# Editing a nanobody against a Nudix hydrolase domain

The target is a Nudix hydrolase domain-containing protein from Candidatus Magasanikbacteria, and the binder is a nanobody.

Target sequence, numbered from 1 along the chain: MRKIARAIIIRDNKLLVLKRVKNNETYWVFPGGGVEEGENDREALEREMTEETGFEVKAGEHFANYHFLVSYMDADEDFYLAEITGGIEGAGHGPEYEHVNEYEGTHEVDWIELSKLEEADLRPEEVKNKLIDFLEK

Starting nanobody, numbered the same way: QVQLQESGGGLVQAGGSLRLSCKASGIDVSSAKMTWYRQAPGKERELVALIFIANYIRTVDSVKGRFTISRDNVQNTVYLEMNNLKPEDTAVYYCNAKVPDESGGYWGQGTQVTVSS

Predicted complex (target, then binder):
């Protein structure tokens, strides 16, 4: 079972996400990645954010847990509120990013208006729905 | 132990202004969802405005442009600036604090706002 830490980052009424395009399917995921040996969830999240987006972030409060189970993956994902403290959007998003997934699809930093979350294919849907409910109620 | 204490209510003439304060202890206003609700006599409690991380703010249409929510993280206090007050704004105003992992929220005891015509 893999441990994954994901970030929930809001700025200017938008949610920071990664856009995935593969086989004519477009969907979004929360940024983050696997927890490596010797680090905790928040450390992994902060490291992954720099690698994926170029942003420096500070992880904050735990928001949700999601157990992802499909035939080829068993992952325990924890979602944390986080804030951008520095860095430059797209520092890891330049030409290197464009060469990474020539054959299998792409992923790129994106922003979804919070008012349009309900209609976006942001995964996992359970965490998206929890966030929508939290922001509305 | 979480405690919220509202203050700043009172009697004001229509067109006037008030600033409500919600002093929090036992919870950090910078990381919680902080919400002002109000309840007029004989009516259900309704959301007025909320503030969350990264200054995400939501204000209901009936007070948009007249009421402004803000916070002071050093004083651990949330404010509701109320301008151009109308008799319809007469209510008890409540502060609420909620964190993501908790099923319930925390409530203050409320502060009365009365707007005379």
């Amino acid at each position: 079972m893999r441990k994954i830490a994901r970030a929930i980052i809001i700025r200017d009424n938008k949610l920071l996400v990664l856009k995935r395009v593969k086989n004519n399917e477009t969907y979004w995921v929360f940024p983050g990645g696997g927890v490596e040996e010797g680090e905790n969830d928040r450390e992994a999240l902060e490291r992954e954010m720099t690698e994926e987006t170029g942003f420096e972030v500070k992880a904050g409060e735990h928001f949700a847990n999601y157990h992802f189970l499909v035939s080829y993956m068993d992952a325990d994902e924890d979602f944390y509120l986080a804030e951008i403290t520095g860095g430059i959007e797209g520092a890891g998003h330049g030409p290197e990013y464009e060469h990474v997934n020539e054959y299998e699809g792409t992923h790129e930093v994106d922003w979804i208006e919070l008012s349009k979350l309900e209609e976006a294919d942001l995964r996992p849907e359970e965490v998206k729905n929890k966030l929508i409910d939290f922001l509305e109620k | 132990q979480v405690q919220l204490q509202e203050s700043g209510g009172g009697l004001v003439q229509a067109g006037g202004s008030l600033r409500l304060s919600c002093k929090a202890s036992g919870i950090d206003v910078s990381s919680a969802k902080m919400t002002w609700y109000r309840q007029a006599p004989g009516k259900e409690r309704e959301l007025v405005a909320l503030i969350f991380i990264a200054n995400y703010i939501r204000t209901v249409d009936s007070v948009k442009g007249r009421f402004t929510i803000s916070r002071d993280n050093v004083q651990n206090t949330v404010y509701l600036e109320m301008n151009n007050l109308k008799p319809e704004d007469t209510a008890v105003y409540y502060c609420n604090a909620k964190v993501p992992d908790e099923s319930g929220g925390y409530w203050g005891q409320g502060t009365q706002v009365t707007v005379s015509s």

The complexes and the changes in binding described here are a computational model's predictions; none of them was observed in an experiment.

## 1. Methionine in place of Tyr56

The first mutant put methionine in place of Tyr56, in CDR2. A note on this edit: it was predicted to weaken affinity for the target, and by a large margin. The reference remained the starting design.

Tyr56 had rested against two of the target's leucines, Leu114 and Leu135. With methionine there, the model could not settle on a reliable placement for the binder, so there were no new contacts to compare. Methionine is greasy but has no aromatic ring, and the likely inference is that the ring mattered against this leucine pair.

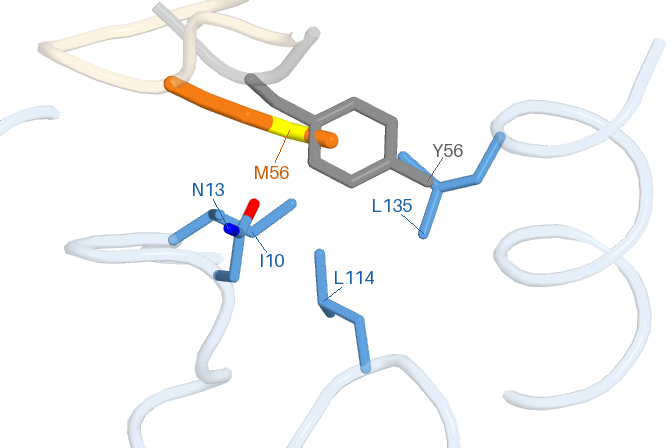
Close-up of methionine in place of Tyr56, near the target's Ile10, Asn13, Leu114 and Leu135, with the old side chain in gray, the new one in orange and the target's residues in blue. Throughout, dashed lines are the polar contacts of just the one model drawn; the text follows the consensus of the predictions, so the two can differ.

## 2. Arginine in place of Ser31, isoleucine in place of Lys33, valine in place of Phe52

This mutant carried three edits: arginine in place of Ser31 and isoleucine in place of Lys33, both in CDR1, and valine in place of Phe52 in CDR2. Under them, the predicted affinity of the binder moved sharply downward, and the reference stayed unchanged.

In the reference, Lys33 used its side chain to hydrogen-bond to the backbone of the target's Phe134 and Lys137, and it also lay against Phe134. Phe52 covered the target's Leu81, Phe134 and Leu135, while Ser31 came only loosely near Glu61. The mutant gave no trustworthy placement. Isoleucine cannot make lysine's hydrogen bonds, and valine is much smaller than phenylalanine, so either loss may have contributed. The three edits were not separated.

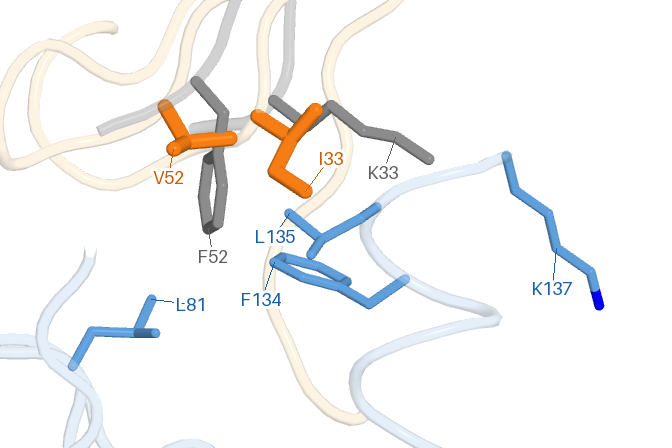
Close-up of valine in place of Phe52 and isoleucine in place of Lys33, near the target's Leu81, Phe134, Leu135 and Lys137.

## 3. Tyrosine in place of Ile53 and of Lys98

Here tyrosine replaced both Ile53 in CDR2 and Lys98 in CDR3. Per the model, the pair probably lowered affinity for the target, by a wide margin, so neither edit was kept.

Ile53 had sat against the target's Ile10 and Leu81. Tyr53 kept Leu81 but moved off Ile10 and onto Ala82 and Glu83, and neighboring Ala54 lost its own contact with Ile10. At position 98, tyrosine still lay against the target's Phe134, as lysine had. One reading is that the bulkier Tyr53 disturbed the fit around Ile10, but the loss of lysine's charge at 98 could also have played a part.

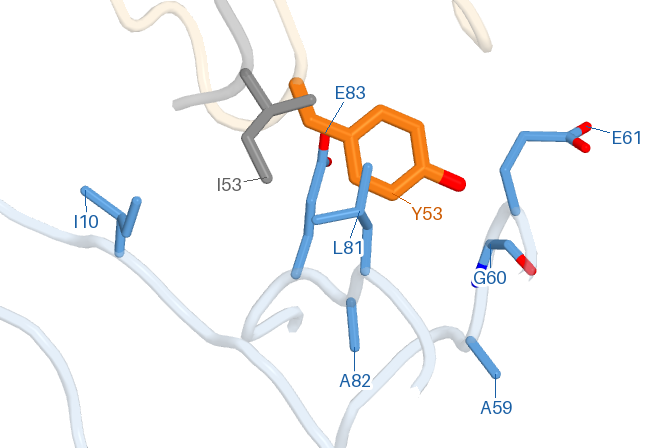
Close-up of tyrosine in place of Ile53, near the target's Ile10, Ala59, Gly60, Glu61, Leu81, Ala82 and Glu83.

## 4. Arginine in place of Lys98 and of Val99

The next mutant placed arginine at two neighboring CDR3 positions, replacing Lys98 and Val99. It was predicted to be a stronger binder than the reference, by a clear margin. Both arginines were carried forward into a new reference.

The contacts changed little. Arg98 lay against the target's Phe134 just as Lys98 had, and Arg99, like Val99, only grazed that residue. Pro100, next along the loop, picked up a contact with the target's Glu61. That is a thin basis for explaining the gain, and nothing here shows which arginine was responsible.

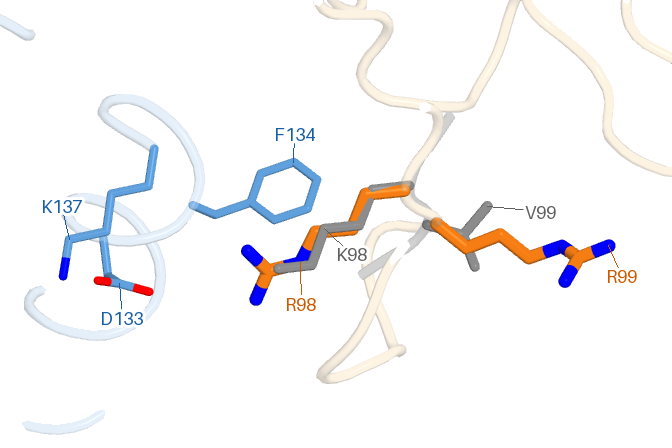
Close-up of arginine in place of Lys98 and of Val99, near the target's Asp133, Phe134 and Lys137.

## 5. Leucine in place of Tyr56, asparagine in place of Asp101

This mutant combined leucine in place of Tyr56, in CDR2, with asparagine in place of Asp101, in CDR3. Against the reference, it lost heavily on predicted affinity, and both original residues stayed.

Leu56 kept the target's Leu114 but gave up Leu135, touching Ile10 and Asn13 instead. Asp101 had been hydrogen-bonded to the target's His62 and resting against it; Asn101 made only loose contact around His62, Phe63 and Ala64. Elsewhere, Arg98 gained a salt bridge with the target's Asp133, which evidently did not make up the difference. Leucine lacks tyrosine's ring and asparagine lacks aspartate's charge, so either edit could have hurt.

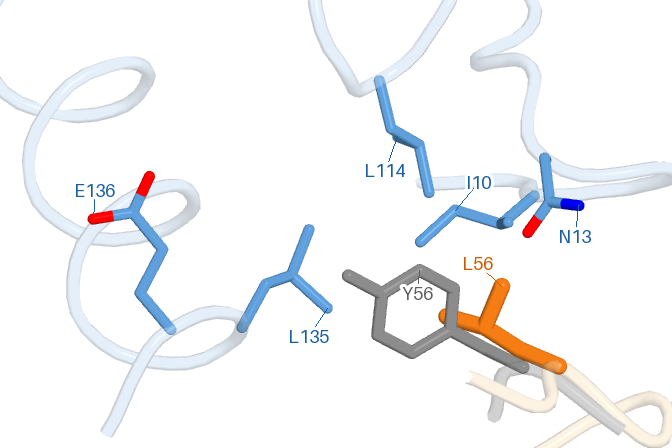
Close-up of leucine in place of Tyr56, near the target's Ile10, Asn13, Leu114, Leu135 and Glu136.

## 6. Threonine in place of Asp101

This mutant changed one CDR3 residue, putting threonine in place of Asp101. A note on this edit: it was predicted to weaken affinity for the target, plainly though not drastically. The reference kept its aspartate.

Asp101's hydrogen bond to the target's His62 disappeared, and Thr101 only skimmed that histidine. Pro100 also lost its contact with the target's Glu61. Threonine is polar but uncharged, so the missing negative charge is a plausible reason for the drop.

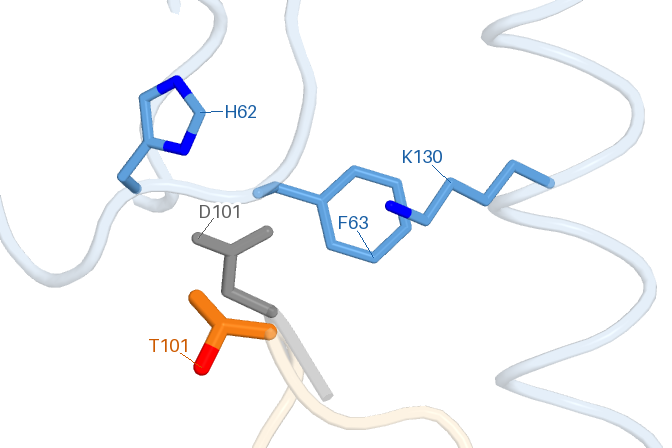
Close-up of threonine in place of Asp101, near the target's His62, Phe63 and Lys130.

## 7. Aspartate in place of Ser31, arginine in place of Lys33, tyrosine in place of Arg98

Three edits came together: aspartate in place of Ser31 and arginine in place of Lys33 in CDR1, and tyrosine in place of Arg98 in CDR3. Under them, the predicted affinity of the binder moved far downward. None was adopted.

Arg33 reproduced what Lys33 had done, with hydrogen bonds to the backbone of the target's Phe134 and Lys137 and contact with Phe134. Tyr98 also stayed against Phe134. Asp31, however, sat beside the target's Glu61, and Pro100 lost its contact with that same glutamate. Two negative charges side by side repel, which may explain part of the loss, although the three edits cannot be told apart.

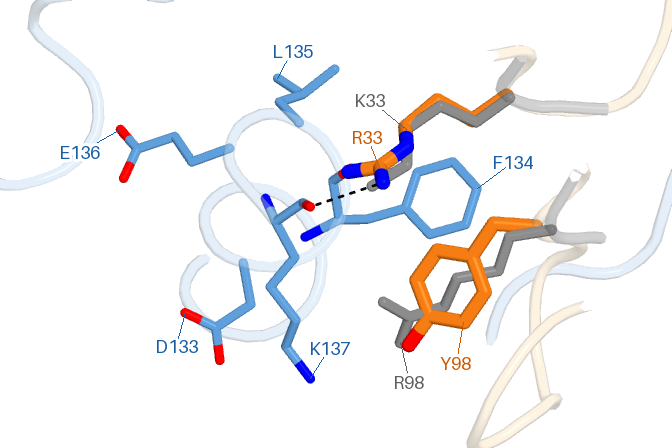
Close-up of arginine in place of Lys33 and tyrosine in place of Arg98, near the target's Asp133, Phe134, Leu135, Glu136 and Lys137.

## 8. Arginine in place of Ser30, tryptophan in place of Ser31, leucine in place of Ile53

This mutant had arginine in place of Ser30 and tryptophan in place of Ser31, side by side in CDR1, plus leucine in place of Ile53 in CDR2. Per the model, the set probably boosted affinity for the target, by a clear margin. All three edits entered the reference.

Ser31 had hardly met the target. Trp31 spread over Lys58, Ala59, Gly60, Glu61, Leu81, Ala82 and Glu83. Arg30 lay against the target's Glu83, though also near the like-charged Lys58, and Leu53 touched both Ile10 and Leu81. Some contacts were given up: Ala54 left Ile10, and Pro100 left Glu61 and Leu81. The large new surface under the tryptophan is the most visible change and a reasonable explanation, but the edits were not tested apart.

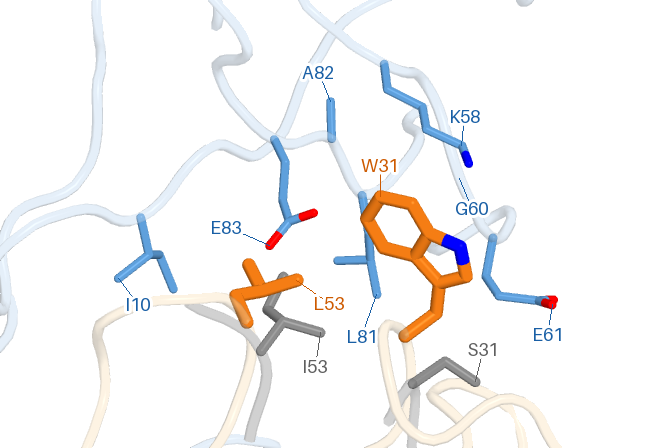
Close-up of tryptophan in place of Ser31 and leucine in place of Ile53, near the target's Ile10, Lys58, Gly60, Glu61, Leu81, Ala82 and Glu83.

## 9. Glycine in place of Ala54

A single CDR2 edit followed: glycine in place of Ala54. This mutant was predicted to be a stronger binder than the reference, again clearly so, and Gly54 was carried forward.

Ala54 had no steady contact at this stage. Gly54 came loosely near the target's Ile10, Arg11, Asp12 and Glu83, while its neighbor Leu53 gained contact with Ile8 and Pro100 regained Leu81. Glycine is the smallest residue, so it may simply have given the neighboring side chains more room to settle.

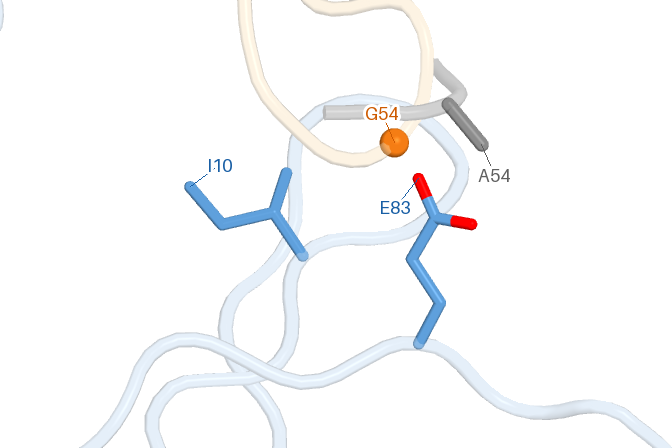
Close-up of glycine in place of Ala54, near the target's Ile10 and Glu83.

## 10. Leucine in place of Phe52, methionine in place of Gly54, aspartate in place of Pro100

This mutant joined two CDR2 edits, leucine in place of Phe52 and methionine in place of Gly54, to aspartate in place of Pro100 in CDR3. Against the reference, it lost on predicted affinity by a large margin, and the reference was left alone.

Phe52 had reached the target's Ile10, Leu81, Phe134 and Leu135; Leu52 held only Phe134. Asp100 kept Phe63 but lost Leu81 and Phe134. Met54 lay on Glu83, while Leu53 lost Ile8. A smaller side chain at 52 and a charged one at 100 both suit a greasy surface poorly, though their separate costs are unknown.

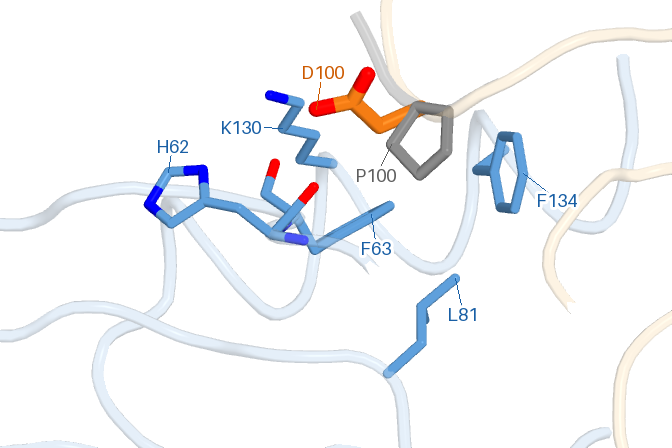
Close-up of aspartate in place of Pro100, near the target's His62, Phe63, Leu81, Lys130 and Phe134.

## 11. Methionine in place of Arg99

Here methionine stood in place of Arg99, in CDR3. A note on this edit: it was predicted to leave affinity for the target about as it was. The reference kept Arg99.

Arg99 had only brushed the target's Glu61 and Phe134, whereas Met99 settled against Glu61. Exchanging a charged side chain for a greasy one made little difference, which suggests that this position asks for nothing very specific.

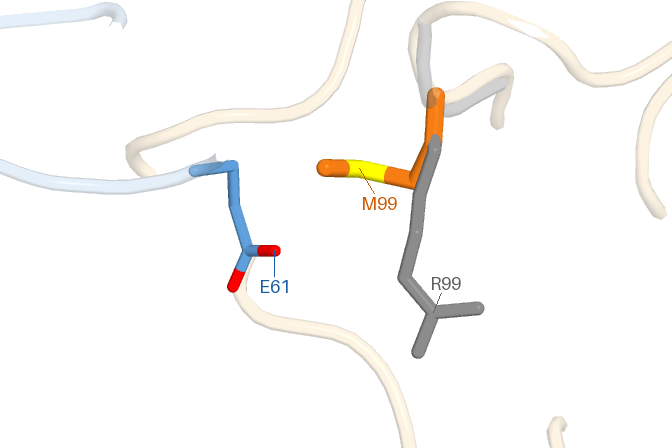
Close-up of methionine in place of Arg99, near the target's Glu61.

## 12. Leucine in place of Arg30, aspartate in place of Phe52, glycine in place of Asp101

The three edits here were leucine in place of Arg30 in CDR1, aspartate in place of Phe52 in CDR2 and glycine in place of Asp101 in CDR3. Under them, the predicted affinity of the binder moved steeply downward, and all three were dropped.

Asp52 was left with only loose contact with the target's Phe134 and Leu135. Gly101 touched nothing steadily, where Asp101 had by now formed a salt bridge with the target's Lys130. Leu30 merely grazed Glu83. Trp31 lost Ala59 and Glu83, and Leu53 exchanged Ile8 for Phe134. A charged aspartate in phenylalanine's greasy surroundings is a likely contributor, but the combination does not prove it.

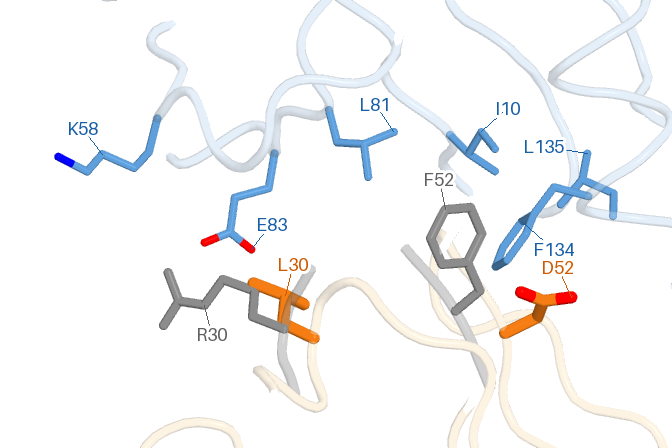
Close-up of aspartate in place of Phe52 and leucine in place of Arg30, near the target's Ile10, Lys58, Leu81, Glu83, Phe134 and Leu135.

## 13. Serine in place of Gly54

This mutant put serine in place of Gly54, in CDR2. Per the model, the edit probably lowered affinity for the target, by a plain margin, so glycine stayed.

Ser54 remained loosely near the target's Ile10 and Glu83 but no longer near Arg11 or Asp12. The binder's Asn55 gained a hydrogen bond to Asp12, yet Leu53 lost Ile8. Even serine's small side chain may have been more than this spot could comfortably take.

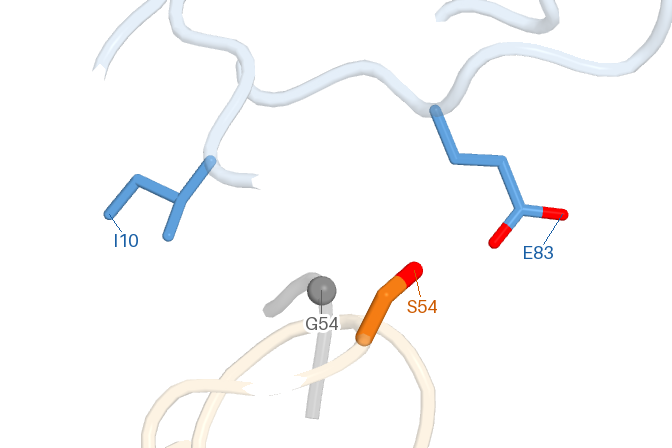
Close-up of serine in place of Gly54, near the target's Ile10 and Glu83.

## 14. Lysine in place of Leu53, arginine in place of Gly54, lysine in place of Tyr56

Three CDR2 residues changed at once: lysine in place of Leu53, arginine in place of Gly54 and lysine in place of Tyr56. This mutant was predicted to be a much weaker binder than the reference, which therefore did not change.

Leu53 had rested on the target's Ile8, Ile10, Leu81 and Glu83, and Tyr56 on Leu114 and Leu135. The model found no dependable placement for the mutant, so its contacts cannot be read. Three positive charges in a largely greasy area, close to the target's own Arg11, are a plausible cause as a group.

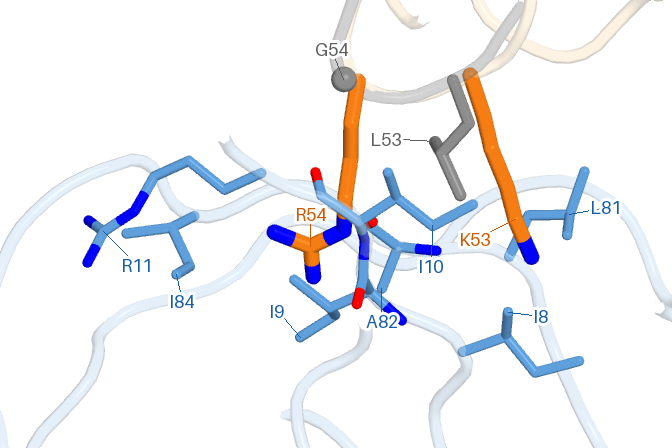
Close-up of lysine in place of Leu53 and arginine in place of Gly54, with the mutant laid onto the earlier design's pose, near the target's Ile8, Ile9, Ile10, Arg11, Leu81, Ala82 and Ile84.

## 15. Threonine in place of Asp101, in the newer reference

Threonine in place of Asp101 came up again, now alongside Arg30, Trp31, Leu53 and Gly54. Against the reference, this mutant roughly tied on predicted affinity, and Asp101 was retained.

The salt bridge with the target's Lys130 was lost, but Thr101 now rested against His62 and Phe63. Those contacts may have offset the missing charge. In the earlier background, where Thr101 only skimmed His62, the same edit had been predicted to cost affinity.

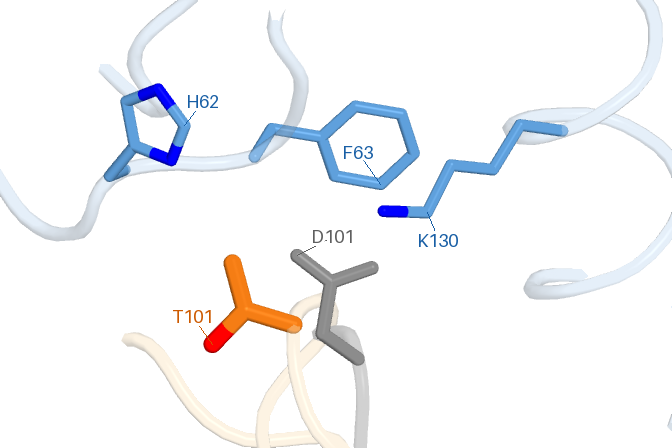
Close-up of threonine in place of Asp101 in the newer reference, near the target's His62, Phe63 and Lys130.

## 16. Leucine in place of Arg30

This mutant changed only CDR1, with leucine in place of Arg30. A note on this edit: it was predicted to leave affinity for the target much as it was, and the reference kept its arginine.

Both side chains lay against the target's Glu83. Arginine's charge could favor that glutamate but not the nearby Lys58, so losing it may have had little net effect.

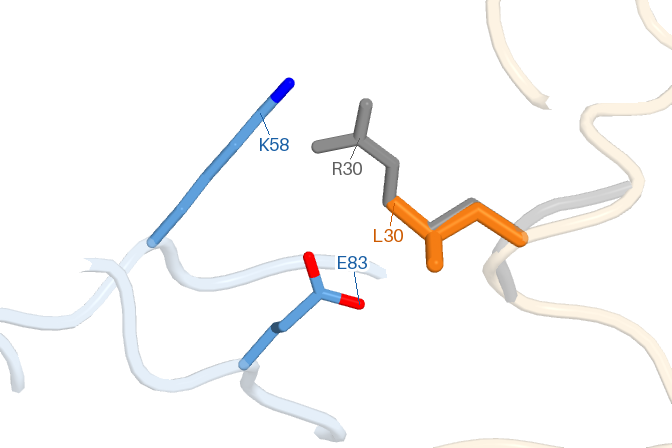
Close-up of leucine in place of Arg30, near the target's Lys58 and Glu83.

## The final design

The best design overall was the reference set by glycine at position 54. It differs from the start by Arg30, Trp31, Leu53, Gly54, Arg98 and Arg99, and its predicted affinity is far better than that of the starting nanobody.

Final nanobody sequence: QVQLQESGGGLVQAGGSLRLSCKASGIDVRWAKMTWYRQAPGKERELVALIFLGNYIRTVDSVKGRFTISRDNVQNTVYLEMNNLKPEDTAVYYCNARRPDESGGYWGQGTQVTVSS

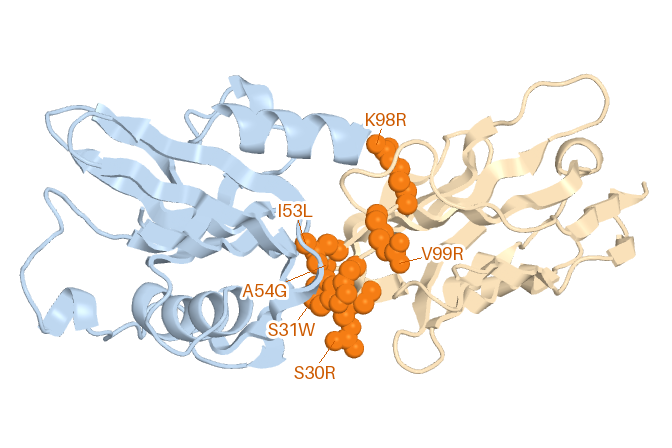
The whole final complex, with the target in pale blue, the binder in pale orange and the side chains that differ from the start shown as orange spheres.

## What this target wants from a binder

The predictions favor a greasy, well-fitted CDR2. Tyr56 belongs against the target's Leu114 and Leu135: methionine alone was costly, and leucine and lysine appeared only in losing combinations. Phe52 should stay large and aromatic to cover Ile10, Leu81, Phe134 and Leu135; valine, leucine and aspartate all lost there, though always with other edits. Leucine suits position 53, while tyrosine and lysine fell in losing groups. Position 54 favors glycine, which beat alanine and serine in single edits.

In CDR1, a broad aromatic such as Trp31 appears valuable across Lys58 to Glu61 and Leu81 to Glu83, although it arrived with two other edits. Aspartate there risks repulsion from Glu61. Lys33 is worth keeping for its hydrogen bonds to the target's backbone; arginine preserved them, but only within a losing set. Position 30 tolerates arginine or leucine.

In CDR3, arginine at 98 is a sensible choice against Phe134, since tyrosine appeared only in losing combinations. Position 99 is permissive. Pro100 fits among Phe63, Leu81 and Phe134, where a charged residue is best avoided. Asp101 is a safe default near His62 and Lys130, with threonine's effect depending on the rest of the design.